# Antibody Fv substitutions against a LIM zinc-binding domain-containing protein

The target is a LIM zinc-binding domain-containing protein from Prolixibacteraceae.

Target (residues written without a prefix): MNSMDKDWRLQGQEKYLFGKKLIHKNYFDRTNQSDHDHCEFCNEKFSDSDIGCLLAGFATIDNYHWICEKCFDDFKSEFEWAIE

Starting Fv (H: heavy, L: light, each numbered sequentially): VH: EVQLVESGGGLVQPDGSLRLSCAVSGYSLDEPYRNNWIRQAPGKGLEWVASVNPIDTTFYNPSVKGRITISRDDSKNTFYLQMNSLRAEDTAVYYCAREDSDFLYGAIAVWGQGTLVTVSS VL: DIQLTQSPSSLSASVGDRVTITCRASQSLSKLGINRLNWYQQKPGKAPKLLIYAASSLQSGVPSRFSGSGSGTDFTLTISSLQPEDFATYYCQQGVNKPYTFGQGTKVEIK

Predicted starting complex, target first:
Amino acid sequence: MNSMDKDWRLQGQEKYLFGKKLIHKNYFDRTNQSDHDHCEFCNEKFSDSDIGCLLAGFATIDNYHWICEKCFDDFKSEFEWAIE
Amino acid sequence: EVQLVESGGGLVQPDGSLRLSCAVSGYSLDEPYRNNWIRQAPGKGLEWVASVNPIDTTFYNPSVKGRITISRDDSKNTFYLQMNSLRAEDTAVYYCAREDSDFLYGAIAVWGQGTLVTVSS
Amino acid sequence: DIQLTQSPSSLSASVGDRVTITCRASQSLSKLGINRLNWYQQKPGKAPKLLIYAASSLQSGVPSRFSGSGSGTDFTLTISSLQPEDFATYYCQQGVNKPYTFGQGTKVEIK
């Protein structure tokens, strides 16, 4: 049976984010060379050069995976994240 | 092939202590799975005891909180159940088990064969 | 804690019979659009084996005669045509909240 009530942000790609340590930080302070990133859940864009993009959120230690503040609040208990 | 093998069960006196081990193969404890202990008293149903996640976050059944500790050692690919102040009601077969890769179900997909702990005076 | 109540506690049936086991939860098991009710089979002296997850999804390697249905608080495990190897005790389990909890079990005996 397909559940049409399942949260649309849960599409399987987030399975590698269970039980991770995250850092709350400004996107400008990222330690990699990324041009932009997208929230792993809602796909909202992070950029410090494009207008109207997210400027802060939660990132994995290597800064390659980013989560917006809303999706962090919505999923933190299920994903059992810890803040560094 | 994923396998979980329990060890360390046996006979113990009331107020005694015992440490159970679950040796894991076919996956790493750093992978995104909850690892669990479940117990079953003779002739009774199943009772979830504790879990640990890849970053050492632990959860306990209130019935055992304060007396039982789950932990893991990544270098040995093994997780543990330390049981203290043991009582007759702790007599059970103890299973270690890994949850399904989709952690949202809370489904316990892979089980060890169990180790018996008997607490008798 | 979420209580799960199974019915019946035991039953006897013949090979080929349709068997139905119910599980009722003290509160809804739906969270983030997923009914987090799982079913297990346990044979004497063996560890439990996962049969059905998320109320209705068949675990890999489980025969298609097993099926699950239901939502919210009321769930059903069905064996469409009972086989001799299905003699076992069946448990439901909720994965919504910790502590995870199990139903009391349903023992299925072959006549």

All structures and binding changes are computational predictions, unconfirmed by measurement.

## H:P32A+H:I55V+H:D102E

In silico, H:P32A+H:I55V+H:D102E should lower affinity for the target. H:A32 in CDR-H1 still meets F18, and H:V55 in CDR-H2 still covers G19, K20, K21 and A82. In CDR-H3, H:D102 has no stable partner, whereas the longer glutamate reaches K15 but also approaches E14. Repulsion between the acids may contribute. The starting Fv remains the working design.

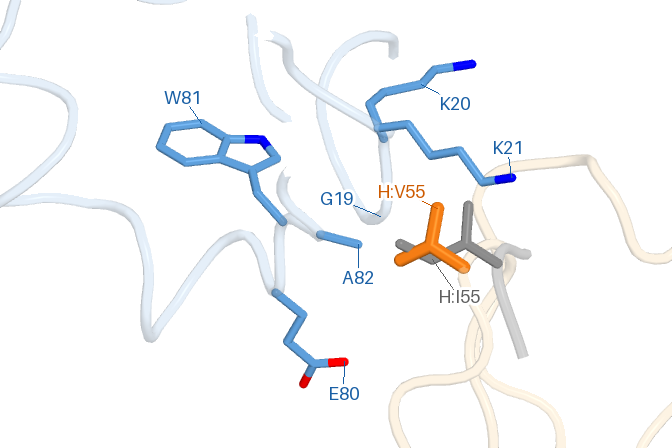
H:I55V beside G19, K20, K21 and A82, with the old side chain gray, the new one orange and target residues blue. Throughout, dashed lines are the polar contacts of just the one model drawn; the text goes by what most predictions agree on, which may be fewer bonds.

## H:R34K+H:I55Q+H:D102E+L:G33H

The H:R34K+H:I55Q+H:D102E+L:G33H variant is predicted to bind worse. H:K34 preserves the salt bridge to E80, but polar H:Q55 keeps only G19 from the isoleucine's patch, and H:E102 again lies near E14. L:H33 in CDR-L1 finds no lasting contact. The Fv shifts and H:F103 leaves F18, E78 and F79, so lost nonpolar packing is a plausible cause.

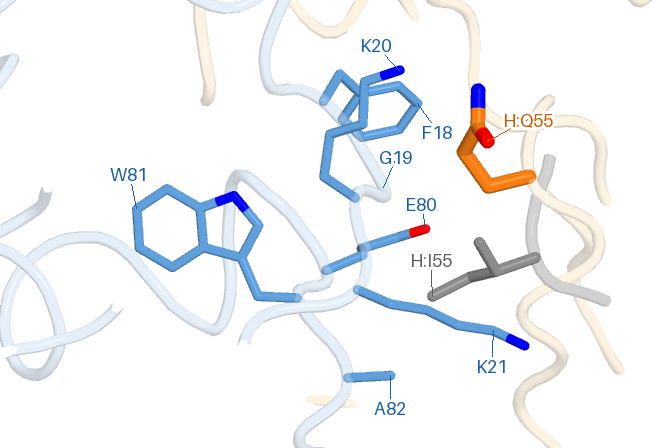
H:I55Q with F18, G19, K20, K21 and A82.

## H:Y33F+H:P54W+L:K31N+L:S56F

Per the model, H:Y33F+H:P54W+L:K31N+L:S56F probably impairs recognition severely. The variant cannot be placed reliably, leaving its contacts unknown. In the working design, H:P54 rests on F18 and L:K31 pairs with E78, while the other two positions make little or no contact. Tryptophan may crowd F18, and neutral asparagine cannot form a salt bridge.

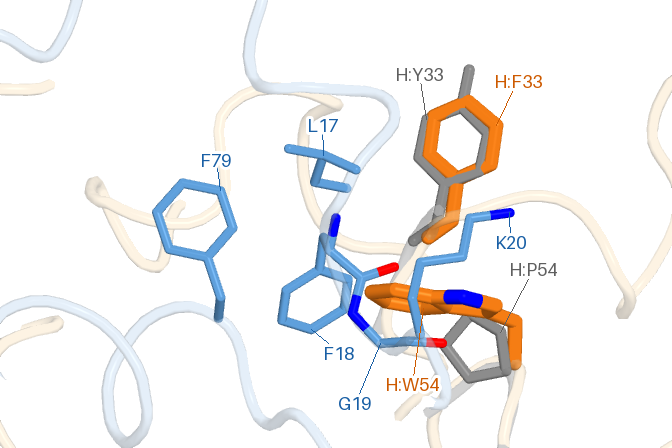
H:P54W+H:Y33F overlaid on the working design's pose, near L17, F18 and G19.

## H:Y33I+H:F59H+L:S30A

In silico, H:Y33I+H:F59H+L:S30A should raise affinity. H:I33 only grazes F18, as the tyrosine does, and H:H59 touches E80 more lightly than the phenylalanine. L:A30 gains a faint contact with M4, while H:L104 loses L10. These contacts do not explain the gain. All three substitutions enter the working design.

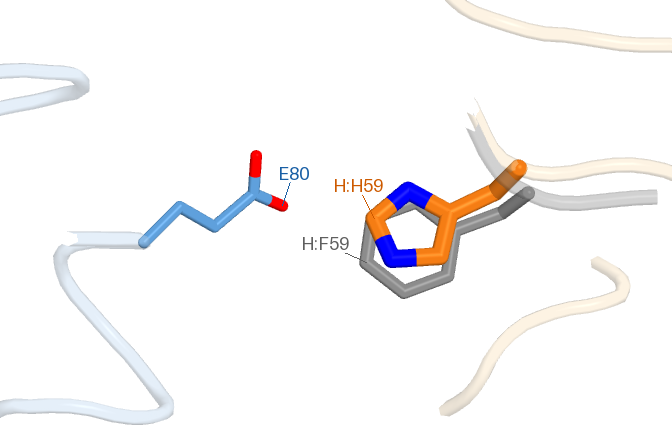
H:F59H beside E80.

## L:L32Y+L:G33H+L:I34E+L:R36K

For the L:L32Y+L:G33H+L:I34E+L:R36K variant, computed binding is weaker. L:Y32 keeps the leucine's contacts with L10, F75 and E78 and adds hydrogen bonds to the D7 and D74 backbones. L:H33 lies along M4 through D7, a stretch the glycine only skims. L:E34 meets K6, and L:K36 retains the E78 salt bridge. H:F103 loses E78, but the otherwise richer contacts offer no clear reason for the decline.

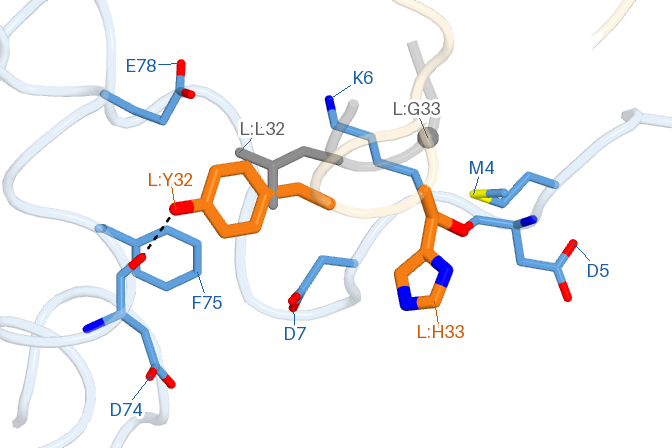
L:L32Y+L:G33H among M4 through D7, D74, F75 and E78.

## H:P32A+H:I33Y+L:A30S

Per the model, H:P32A+H:I33Y+L:A30S probably impairs recognition. Contacts change little: H:A32 stays on F18, H:Y33 still brushes it, L:S30 loses the faint M4 contact, and H:L104 regains L10. The cost could come from reversing two adopted substitutions or from removing a proline that may stiffen CDR-H1.

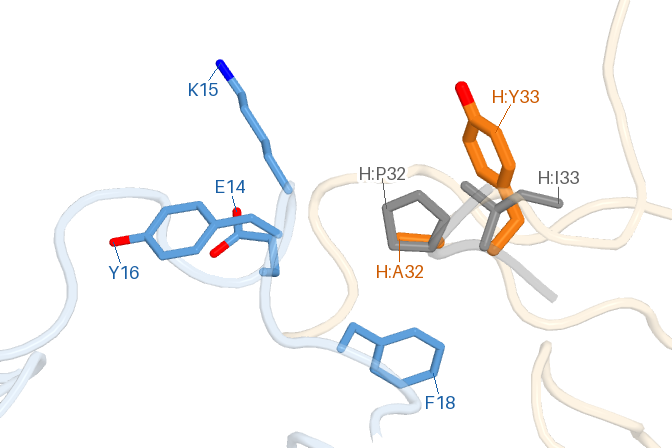
H:P32A+H:I33Y near E14, K15, Y16 and F18.

## H:N53H+H:H59R+L:L32N

In silico, H:N53H+H:H59R+L:L32N should lower affinity sharply. No dependable complex emerges. In the working design, H:N53 contacts F18 and hydrogen-bonds to E80, H:H59 grazes E80, and L:L32 sits against L10, F75 and E78. Asparagine may suit that partly hydrophobic patch poorly, and the larger CDR-H2 side chains may fit badly around E80.

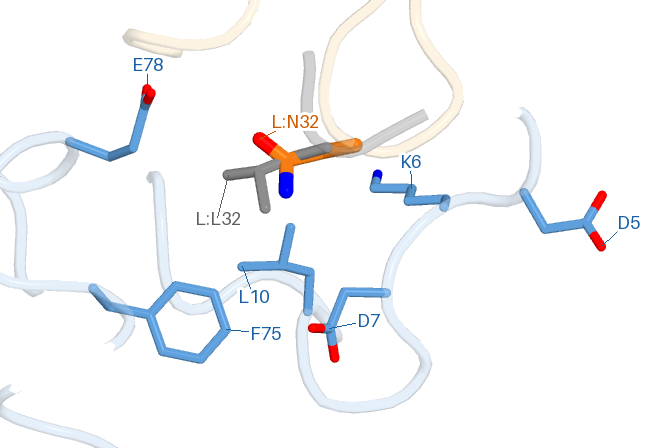
L:L32N overlaid on the working design's pose, near L10, F75 and E78.

## H:P32R+H:I33H+H:R34S+H:I55L

The H:P32R+H:I33H+H:R34S+H:I55L variant is expected to bind far worse. Its position on the target is uncertain. H:P32 and H:R34 both lie against F18 beforehand, and serine has neither the reach nor the charge to replace the arginine's bridge to E80. That loss is a plausible cause, although H:I55L also alters the branching next to G19 through K21.

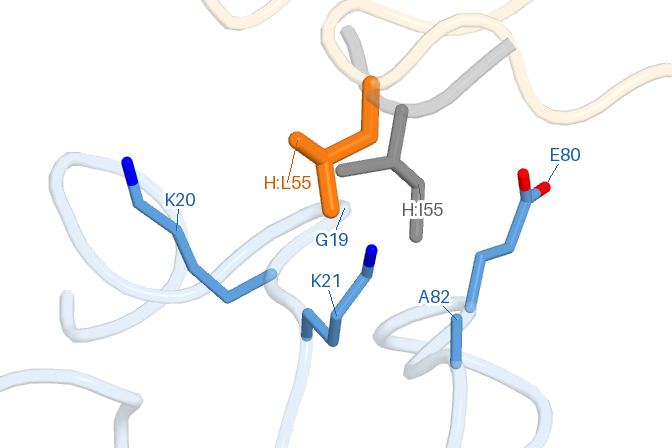
H:I55L with G19, K20, K21 and A82.

## H:S101F+L:L32V+L:G33D

Per the model, H:S101F+L:L32V+L:G33D probably causes a large loss of recognition. Without a trustworthy structure, only the earlier contacts offer clues. Valine may be too short to span L10, F75 and E78 as L:L32 does. The other substitutions add bulk where H:S101 skims E14 and negative charge where L:G33 skims M4, D5 and K6.

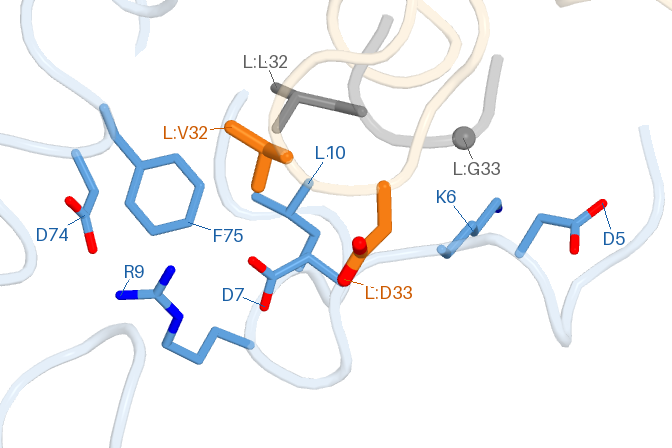
L:L32V+L:G33D near D5, K6, D7, L10 and F75.

## H:T57H+H:F103M+L:K98R

In silico, H:T57H+H:F103M+L:K98R should greatly reduce affinity. The new contacts cannot be assigned. H:F103 in the working design meets E14, F18, E78 and F79, and flexible methionine may replace its flat ring poorly. H:T57 grazes E80 and L:K98 forms a salt bridge with it, so enlarging both could also crowd that glutamate.

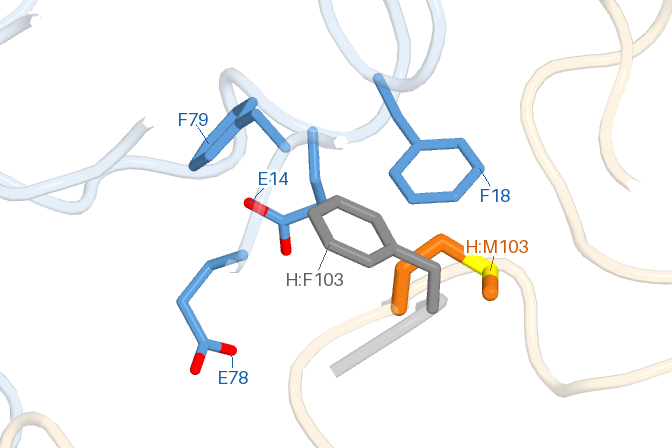
H:F103M among E14, F18, E78 and F79.

## H:I55V+H:T57V+H:Y105T+L:Y100W

For the H:I55V+H:T57V+H:Y105T+L:Y100W variant, predicted binding improves. H:V55 keeps the isoleucine's partners, and H:V57, a nonpolar match for threonine in shape, turns a glancing contact with E80 into packing. H:P32 gains Y16, H:F103 trades E78 for K15, and the H:N53 hydrogen bond moves to the E80 backbone. L:K31 loses packing against E78 but keeps its salt bridge.

Neither H:Y105T nor L:Y100W involves a persistent target contact, so any effect of theirs is presumably indirect. No single substitution can be credited, and all four join the working design.

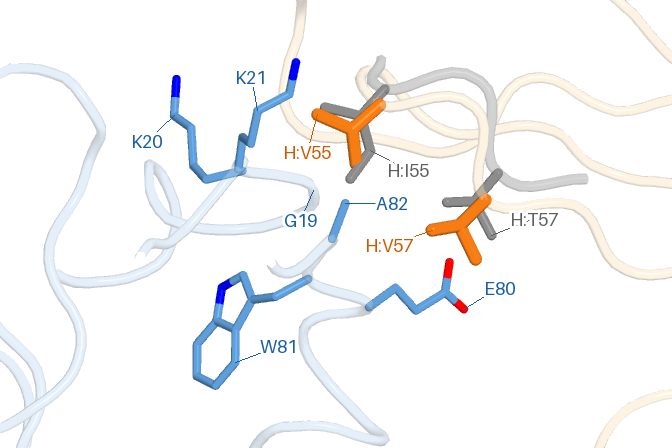
H:I55V+H:T57V beside G19, K20, K21, E80 and A82.

## H:P32G+H:V55S+H:V57N+H:F103R

Per the model, H:P32G+H:V55S+H:V57N+H:F103R probably weakens recognition drastically. Glycine gives up the proline's packing against Y16 and F18. H:S55 and H:N57 exchange the valines' packing for hydrogen bonds to the G19 and E80 backbones. H:R103 bonds to E14 through its own backbone but loses K15, F18 and F79. The new hydrogen bonds apparently cannot repay the lost packing, perhaps because polar groups must shed water to form them.

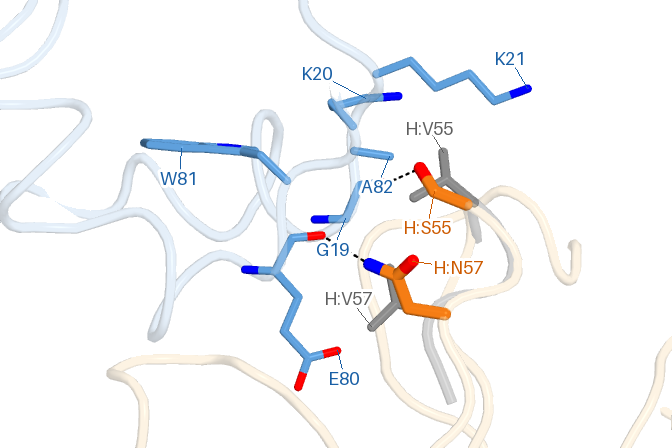
H:V55S+H:V57N with G19, K20, K21, E80 and A82.

## H:N53S+L:K31R+L:N35R

In silico, H:N53S+L:K31R+L:N35R should lower affinity steeply. H:S53 touches E80 but lacks the asparagine's hydrogen bond and its F18 contact. L:R31 keeps the E78 bridge and adds hydrogen bonds to D74 and S77, while L:N35R swaps a marginal contact with M4 for one with N2. H:P32 also loses Y16 and H:V55 loses K20, suggesting that looser heavy-chain packing outweighs the polar gains.

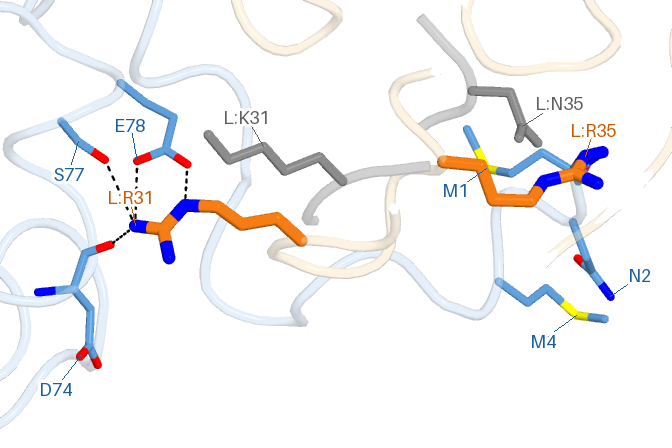
L:K31R+L:N35R near N2, M4, D74, S77 and E78.

## H:R34Y+H:F103T+L:I34V

For the H:R34Y+H:F103T+L:I34V variant, modelled binding is much weaker. No reliable binding geometry is found. Tyrosine lacks the charge that pairs H:R34 with E80, and threonine is probably too small to cover K15, F18 and F79 as H:F103 does. L:I34V also shortens a side chain resting on K6. These effects cannot be separated.

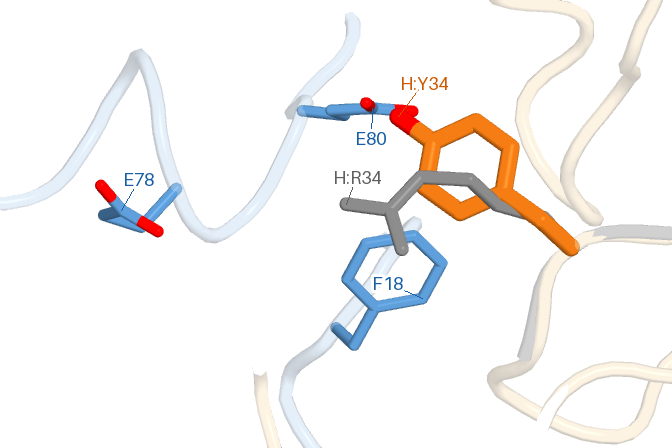
H:R34Y overlaid on the working design's pose, with F18, E78 and E80.

## H:L29D+H:D102E+L:L32F+L:G33S

Per the model, H:L29D+H:D102E+L:L32F+L:G33S probably impairs recognition greatly. In the working design H:D102 forms a salt bridge with K15, which glutamate loses while again approaching E14. The Fv shifts, separating H:P32 from Y16 and H:F103 from K15. L:F32 retains the leucine's partners, L:S33 engages D5 and K6, and H:D29 stays off the target, so the CDR-H3 charge mismatch is a likely contributor.

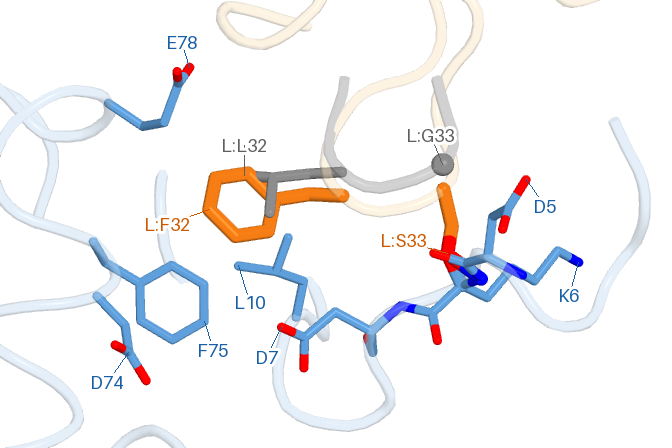
L:L32F+L:G33S among D5, K6, D7, L10, F75 and E78.

## H:V55I+L:K31Q+L:L32F+L:G33W

In silico, H:V55I+L:K31Q+L:L32F+L:G33W should reduce affinity. H:I55 and L:F32 keep their predecessors' contacts and L:W33 leans on K6, but neutral L:Q31 forfeits the E78 salt bridge. H:D102 now sits near E14, H:P32 loses Y16 and H:F103 loses K15. Both poorer charge pairing and reduced packing may matter.

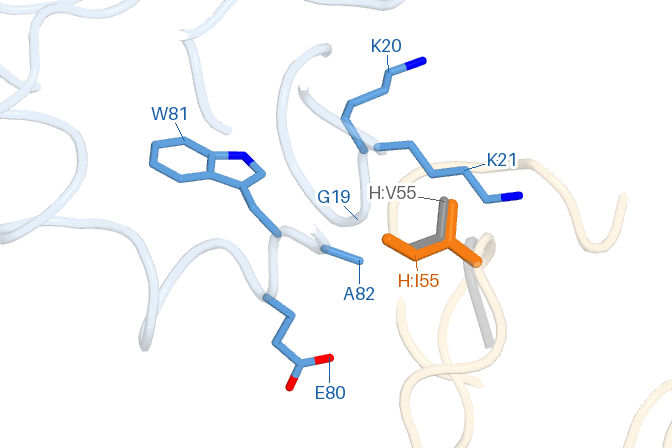
H:V55I beside G19, K20, K21 and A82.

## H:V55I+H:D102S+L:L32Y+L:I34V

The H:V55I+H:D102S+L:L32Y+L:I34V variant is predicted to bind less well. H:I55 and L:V34 preserve existing contacts, and L:Y32 again adds hydrogen bonds to D7 and D74. H:S102 loses the K15 salt bridge, H:F103 leaves K15, H:L104 leaves E78, and H:P32 trades Y16 for K15. A less engaged CDR-H3 may account for the decline.

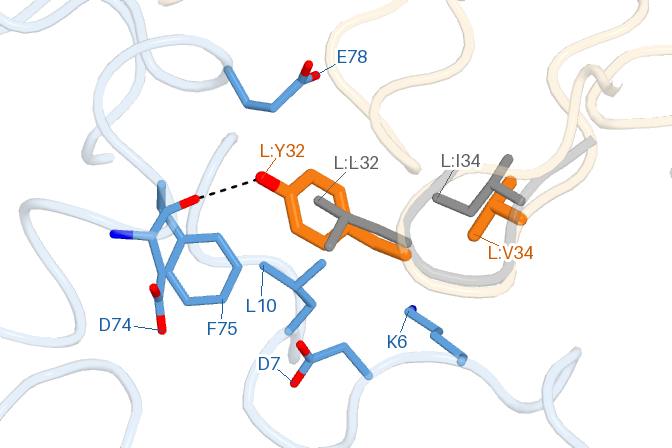
L:L32Y+L:I34V near K6, D7, L10, D74 and F75.

## Final design

The best design carries H:Y33I+H:F59H+L:S30A and H:I55V+H:T57V+H:Y105T+L:Y100W. It is predicted to bind far better than the starting Fv, with moderate confidence in the modelled interface.

Final Fv: VH: EVQLVESGGGLVQPDGSLRLSCAVSGYSLDEPIRNNWIRQAPGKGLEWVASVNPVDVTHYNPSVKGRITISRDDSKNTFYLQMNSLRAEDTAVYYCAREDSDFLTGAIAVWGQGTLVTVSS VL: DIQLTQSPSSLSASVGDRVTITCRASQSLAKLGINRLNWYQQKPGKAPKLLIYAASSLQSGVPSRFSGSGSGTDFTLTISSLQPEDFATYYCQQGVNKPWTFGQGTKVEIK

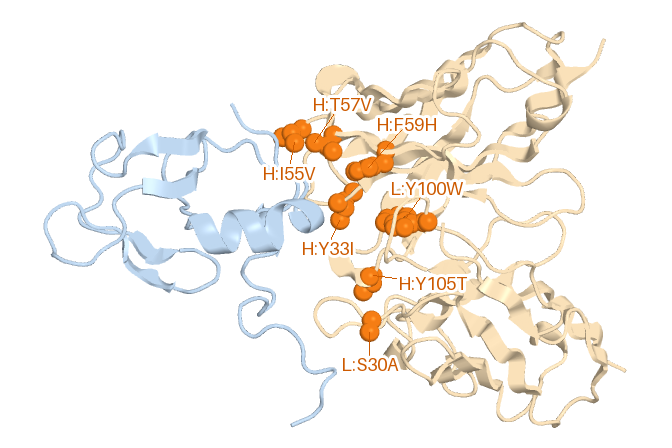
The final complex, with the target pale blue, the binder pale orange and side chains that differ from the start as orange spheres.

## What the target wants from a binder

The predictions favor close packing around F18, supplied by H:P32, H:R34, H:N53, H:P54 and the aromatic H:F103, which also reaches K15 and F79. Aliphatic side chains suit the other patches: H:V55 on G19 through K21 and A82, H:V57 on E80, H:L104 on E78, L:L32 on L10 and F75, and L:I34 on K6.

They also favor complementary charges, with H:R34 and L:K98 facing E80, L:K31 and L:R36 facing E78, and the short acid H:D102 facing K15. H:N53 adds a hydrogen bond to the E80 backbone.

Designs fare worse in the model when they remove these charges, lengthen H:D102 toward E14, put a polar residue in place of H:V55, or replace L:L32, L:G33 or the residues packed around F18. Extra hydrogen bonds do not rescue them. Because every design combines substitutions, each positional preference remains an inference.